Substitutions in a minibinder against the YjcQ protein

The site on the YjcQ protein mixes nonpolar side chains with charged residues and exposed backbone, spread over strands, loops and helices. A binder must cover the nonpolar surface while compensating the polar groups for the water they lose. All structures described here, and all gains or losses in affinity, were estimated by computation rather than measured.

Target sequence: MANNDMDILIYKILRYLYECMKNGKTPVLEDFSWDSKLMTIPKRYWMEIVATLIEKGYIEGFAILRNRTKDVGLYIETDPPYKITYEGVGYLNTNSRMEKAKEFCGQAFIAVLSSLIGSII

Starting binder, 63 residues: SRNPERVQRIIDEYERRFEEAYKAKGKKEPPVFAFPDPNEWDWDDEDVDDLIDFFERNLRKVQ

In the starting model, a short binder strand paired with the target backbone at Leu74 and Ile76, flanked by contacts from two binder helices and the connecting loops. Each mutant was made from, and compared with, the best design so far, called the incumbent. Residues belong to the binder unless assigned to the target.

Mutant 1. Phe33Ile/Leu51Pro replaced a strand residue lying against target Tyr75 and a second-helix residue touching target Leu65. Predicted affinity decreased sharply. No reliable binding arrangement emerged. Proline lacks a backbone hydrogen-bond donor and may have disrupted the helix, although the loss of the aromatic ring could also have mattered.

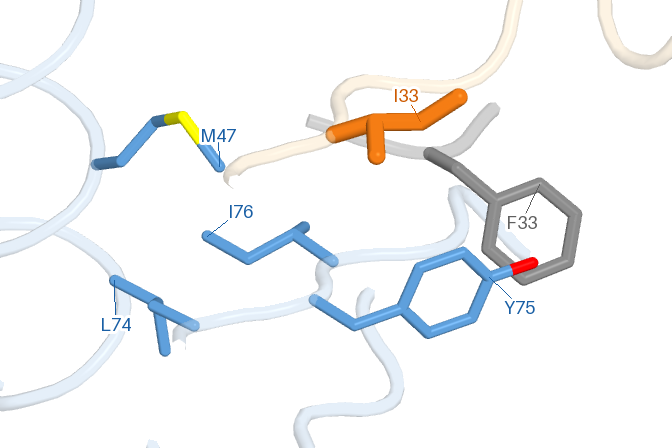
Phe33Ile near target Leu74, Tyr75 and Ile76, with the old side chain gray, the new one orange and target residues blue. Only one of the repeated predictions is pictured each time, with dashes for its possible hydrogen bonds; some don't hold up in repeat predictions, and the text doesn't count them.

Mutant 2. Leu51Asp/Phe54Met altered the second helix, where Leu51 met target Leu65 and Phe54 covered target Ala63, Ile64, Leu65 and Tyr75. A large decrease in predicted affinity followed, and the binder could not be placed with confidence. A carboxylate is costly to bury and probably suited this nonpolar patch poorly, while methionine offered no broad ring face.

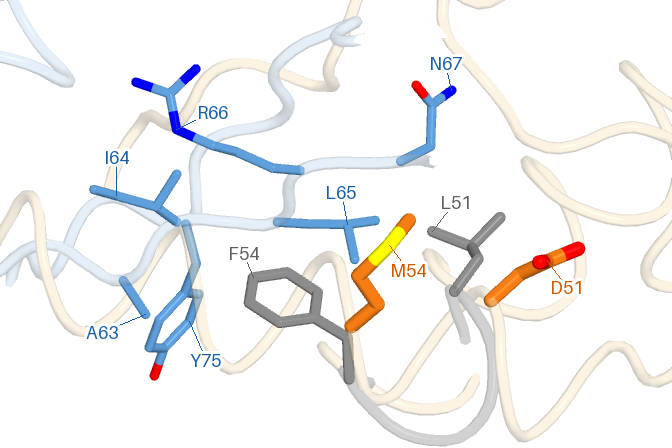
Leu51Asp/Phe54Met, overlaid on the earlier pose, near target Ala63, Ile64, Leu65 and Tyr75.

Mutant 3. Pro30Tyr/Phe54Leu changed a loop proline whose backbone hydrogen-bonded to target Thr78, along with the ring spanning target Ala63 to Leu65 and Tyr75. Predicted affinity decreased greatly, and the binding geometry was again uncertain. Reduced loop rigidity, a smaller nonpolar side chain at position 54, or both could have been responsible.

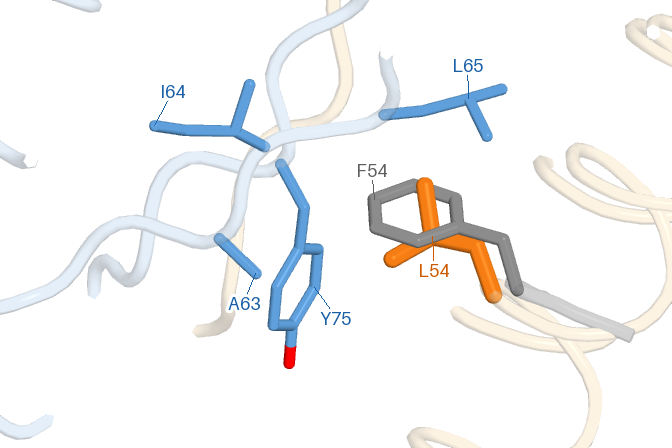
Phe54Leu, overlaid on the earlier pose, near target Ala63, Ile64, Leu65 and Tyr75.

Mutant 4. Glu29Arg/Ala34Ile involved a loop residue and a strand residue that made only backbone hydrogen bonds, to target Thr78 and Leu74 respectively. Predicted affinity increased, and this mutant became the incumbent. Both bonds persisted, and Ile34 reached into a pocket lined by target Leu29, Trp34, Trp46, Met47, Leu74 and Ile76. Added nonpolar burial was a plausible cause, but its effect was not separated from that of Arg29.

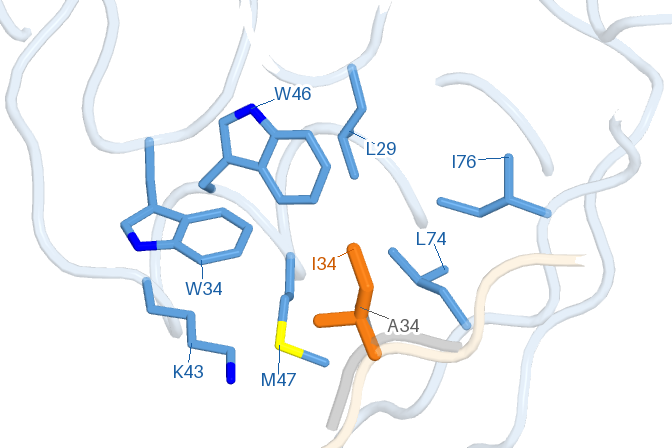
Ala34Ile among target Leu29, Trp34, Trp46, Met47, Leu74 and Ile76.

Mutant 5. Arg29Thr/Trp41Lys replaced two loop residues: the arginine bonded through its backbone to target Thr78, and the tryptophan rested on target Arg44 and Asp71. Predicted affinity decreased. Thr29 kept the bond and added packing there, and Lys41 formed a salt bridge with target Asp71, but Asp50 lost its bridge to target Arg68. The new ion pair may not have repaid the lost contacts, since water competes well for surface charges.

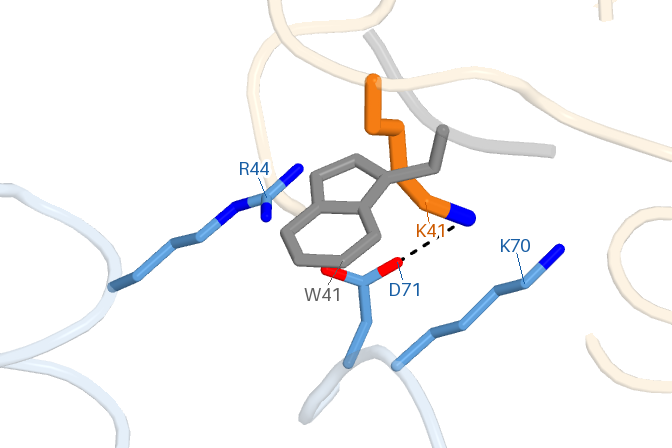
Trp41Lys beside target Arg44, Lys70 and Asp71.

Mutant 6. Arg29Lys/Pro36Val changed the same backbone partner of target Thr78 and a loop proline touching target Asp71. The result was a decrease in predicted affinity. The binder shifted, with Lys29 against target Pro80 and Val36 touching target Met47 and pairing with target Gly73. Val32 switched its backbone pairing from target Ile76 to Glu77, while Phe18 and Tyr22 lost contact with target Tyr75. The original loop residues may have helped keep the strand aligned.

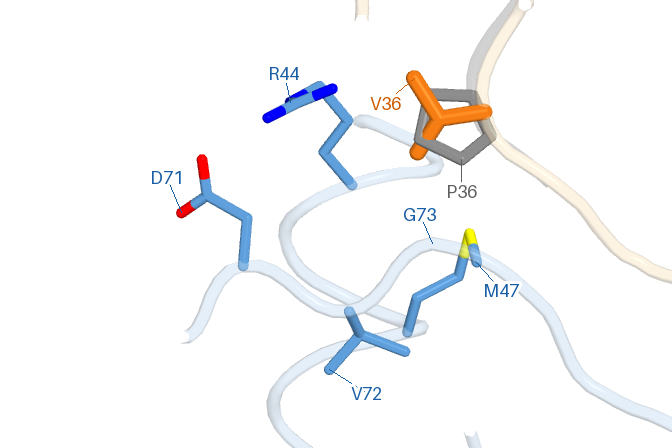
Pro36Val near target Met47, Asp71, Val72 and Gly73.

Mutant 7. In Tyr22Met/Lys27Arg, the first-helix tyrosine had hydrogen-bonded to target Tyr75, and the loop lysine had lain against target Asp79 and bonded to its backbone. Predicted affinity decreased. Met22 made no stable contact, and Arg27 kept only the packing. Asp37 gained a salt bridge to target Lys43, whereas Trp41 left target Arg44 and Asp71. The two missing hydrogen bonds probably contributed.

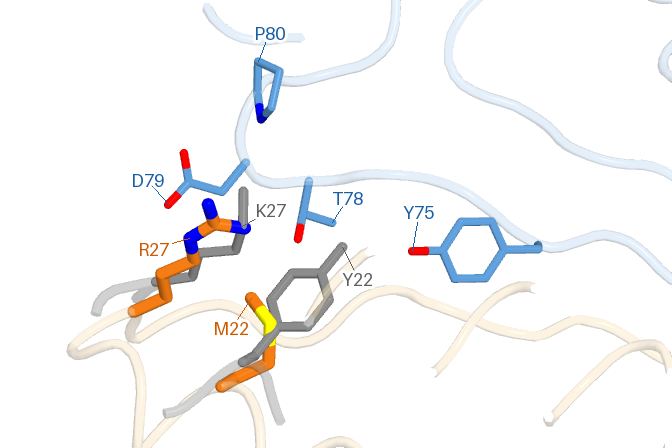
Tyr22Met/Lys27Arg near target Tyr75, Thr78, Asp79 and Pro80.

Mutant 8. Phe35Val/Asp47His replaced a loop residue that covered target Gly73 and bonded through its backbone to target Lys43, plus a second-helix residue touching target Asn67. Predicted affinity decreased steeply. Val35 retained only the backbone bond, while His47 added a hydrogen bond to target Asn67. Glycine leaves room for a ring to lie close to the backbone, and valine was possibly too short to fill that space.

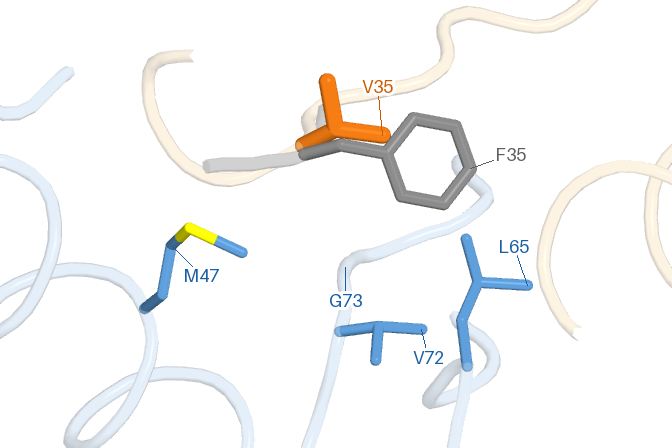
Phe35Val near target Met47, Leu65, Val72 and Gly73.

Mutant 9. Phe33Arg/Leu51Met exchanged the side chains resting on target Tyr75 and Leu65, respectively. Computed affinity decreased. Arg33 formed a salt bridge with target Glu77, and Met51 only grazed target Leu65. The binder moved, losing the bonds from Tyr22 to target Tyr75 and from Val32 to target Ile76, as well as Phe35 packing on target Gly73. The charge pair apparently could not replace the original fit.

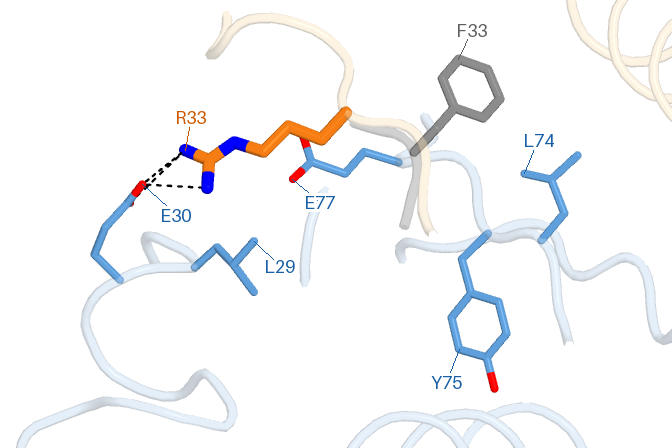
Phe33Arg near target Glu30, Tyr75 and Glu77.

Mutant 10. Glu46Asn/Phe54Tyr altered the second helix at its Glu46 salt bridge to target Arg68 and at the ring covering target Ala63 to Leu65 and Tyr75. The decrease in predicted affinity was large. Asn46 touched target Arg68 without pairing charges, Tyr54 contacted only target Leu65, and Asn58 left target Tyr75. The added hydroxyl may have fitted poorly, although the lost bridge was another possible cause.

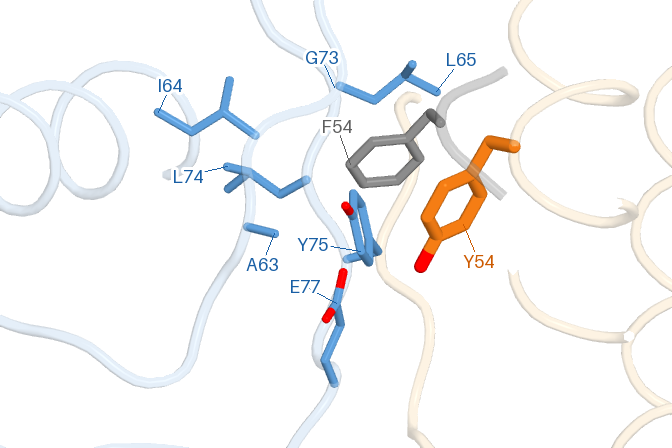
Phe54Tyr near target Ala63, Ile64, Leu65 and Tyr75.

Mutant 11. Trp43Glu/Asp50Thr replaced a loop tryptophan with no consistent target contact and a second-helix aspartate paired with target Arg68. Predicted affinity decreased. Glu43 also found no lasting partner, while Thr50 settled against target Leu65 and Asn67. Asp47 gained a bond to the backbone of target Arg68, and Trp41 lost contact with target Arg44. The forfeited salt bridge and packing may have outweighed the gains.

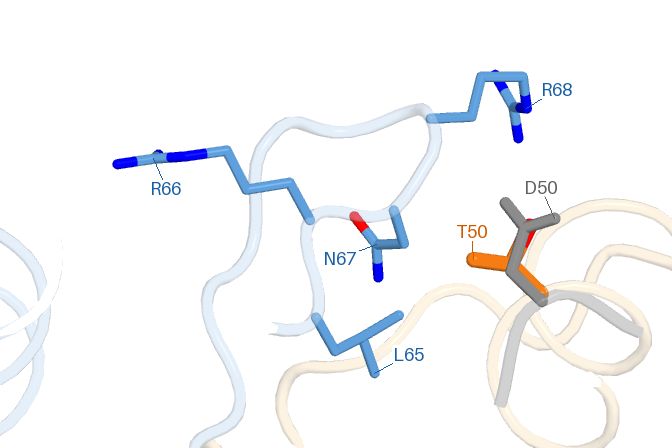
Asp50Thr beside target Leu65, Asn67 and Arg68.

Mutant 12. Ile34Val/Trp41Ser shortened both the strand residue in the target's nonpolar pocket and the loop residue on target Arg44 and Asp71. Predicted affinity increased greatly, and both substitutions passed into the new incumbent. Val34 kept the backbone bond to target Leu74 and packing on target Trp34 and Met47. Ser41 made little contact, but Trp43 now packed against and hydrogen-bonded to target Asp71, and the Glu40 backbone bonded to target Arg44. Removing bulk may have let the loop settle, though neither substitution was tested alone.

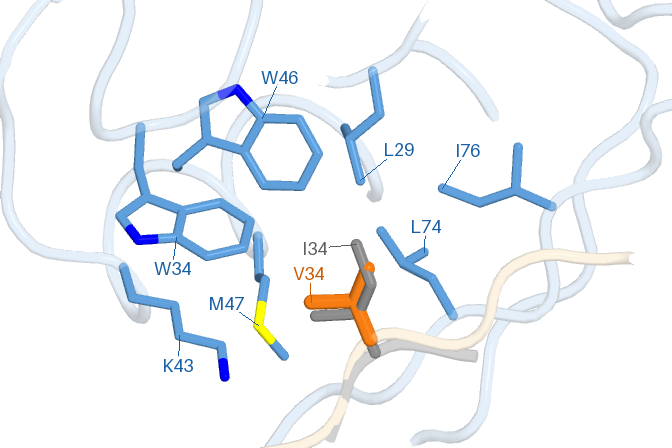
Ile34Val among target Leu29, Trp34, Met47 and Leu74.

Mutant 13. Phe18Leu/Ser41Glu changed a first-helix ring touching target Tyr75 and the serine that skimmed target Arg44 and Asp71. Predicted affinity decreased sharply. Glu41 formed a salt bridge with target Arg44, but Leu18 had no stable contact, Tyr22 lost its bond to target Tyr75, and Lys27 released target Asp79. Phe18 may have helped position these neighbors.

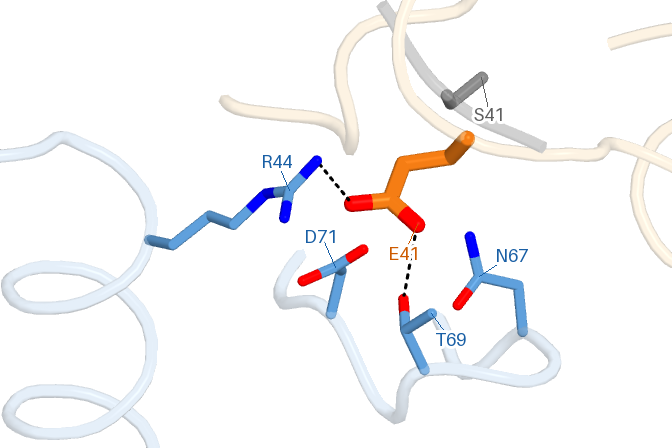
Ser41Glu near target Arg44, Asn67, Thr69 and Asp71.

Mutant 14. Val34Phe/Asp47Met replaced the valine on target Trp34 and Met47, and the aspartate that touched target Asn67 and Thr69 and bonded to the backbone of target Arg68. A large decrease in predicted affinity resulted. Phe34 made only glancing contacts and lost its pairing with target Leu74, while binder Met47 touched only target Asn67. The backbone bonds from Phe35 and Glu40 also disappeared. The ring was probably too bulky for the pocket.

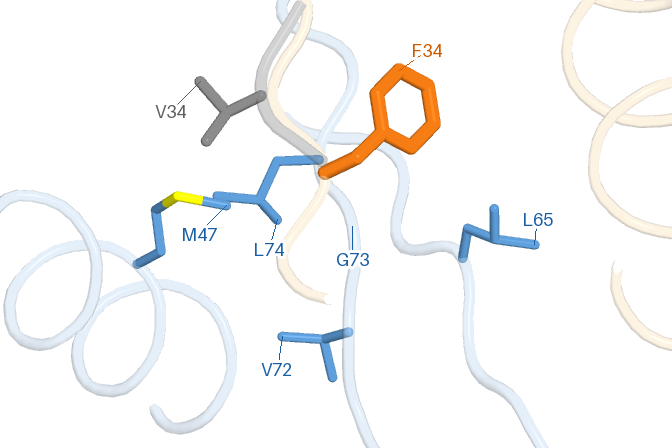
Val34Phe, with the old binder overlaid on the new pose, near target Met47, Val72, Gly73 and Leu74.

Mutant 15. Phe33Leu/Asn58His altered a strand residue and a second-helix residue that both lay against target Tyr75. Predicted affinity decreased greatly. Both replacements still touched that ring, but Tyr22 lost its bond to it, Lys28 its backbone bond to target Asp79, and Val32 its packing on target Ile76. The precise shape of the packing around target Tyr75 therefore seemed to matter.

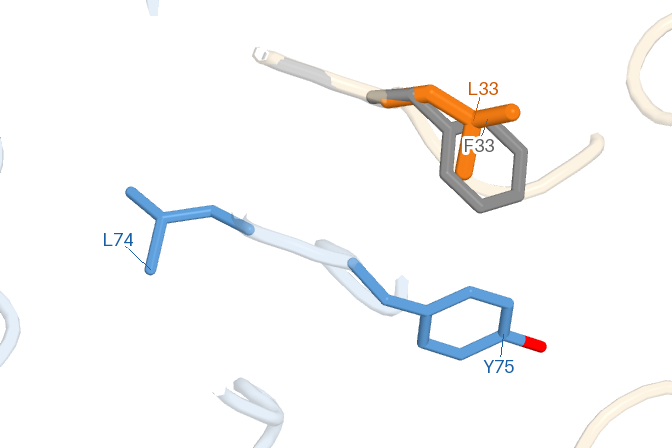
Phe33Leu beside target Leu74 and Tyr75.

Mutant 16. Lys27Tyr/Glu40Tyr replaced two loop residues, one bonded to the backbone of target Asp79 and the other bonded through its own backbone to target Arg44. Modelled affinity decreased steeply. Tyr27 touched target Asp79 without a hydrogen bond, and Tyr40 had no stable partner, although Pro36 gained contact with target Arg44. Packing apparently did not compensate for the lost polar anchors.

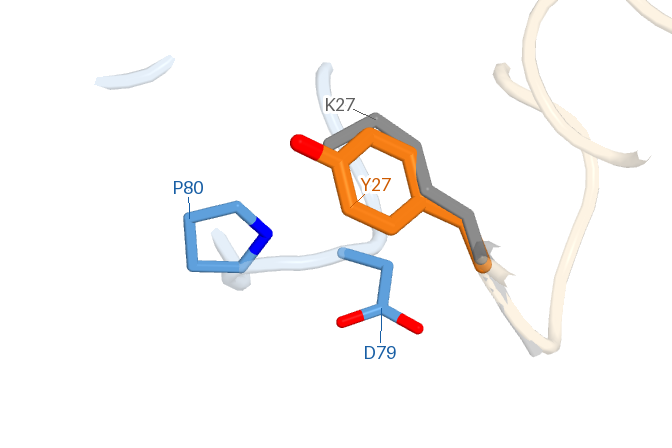
Lys27Tyr beside target Asp79 and Pro80.

The best design overall was mutant 12, carrying Glu29Arg/Ala34Val/Trp41Ser relative to the start. Its predicted affinity was far higher than that of the starting binder, and its interface was modelled with confidence.

Final sequence: SRNPERVQRIIDEYERRFEEAYKAKGKKRPPVFVFPDPNESDWDDEDVDDLIDFFERNLRKVQ

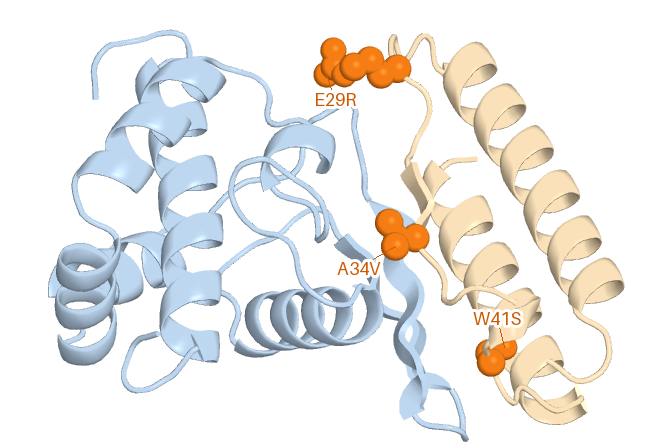
The final complex, with the target pale blue, the binder pale orange and side chains that differ from the start as orange spheres.

The predictions favored a binder strand paired through positions 32 and 34 with target Ile76 and Leu74. Position 34 did best with a modest branched side chain, valine or isoleucine, facing target Trp34 and Met47. Around target Tyr75, the preferred set was Phe18, Tyr22, Phe33, Phe54 and Asn58, with Leu51 and Phe35 extending the nonpolar cover over target Leu65 and Gly73. At the edges, the best model held hydrogen bonds from Lys27 to target Asp79 and from the Glu40 backbone to target Arg44, acidic Glu46 and Asp47 near target Arg68, and a small Ser41 alongside Trp43 on target Asp71.

The predictions disfavored mutants with a ring at position 34, proline or aspartate at 51, or replacements for the interface phenylalanines, as well as those that gained a salt bridge while losing packing or hydrogen bonds. Because all substitutions came in pairs, the preferences at single positions remain inferences.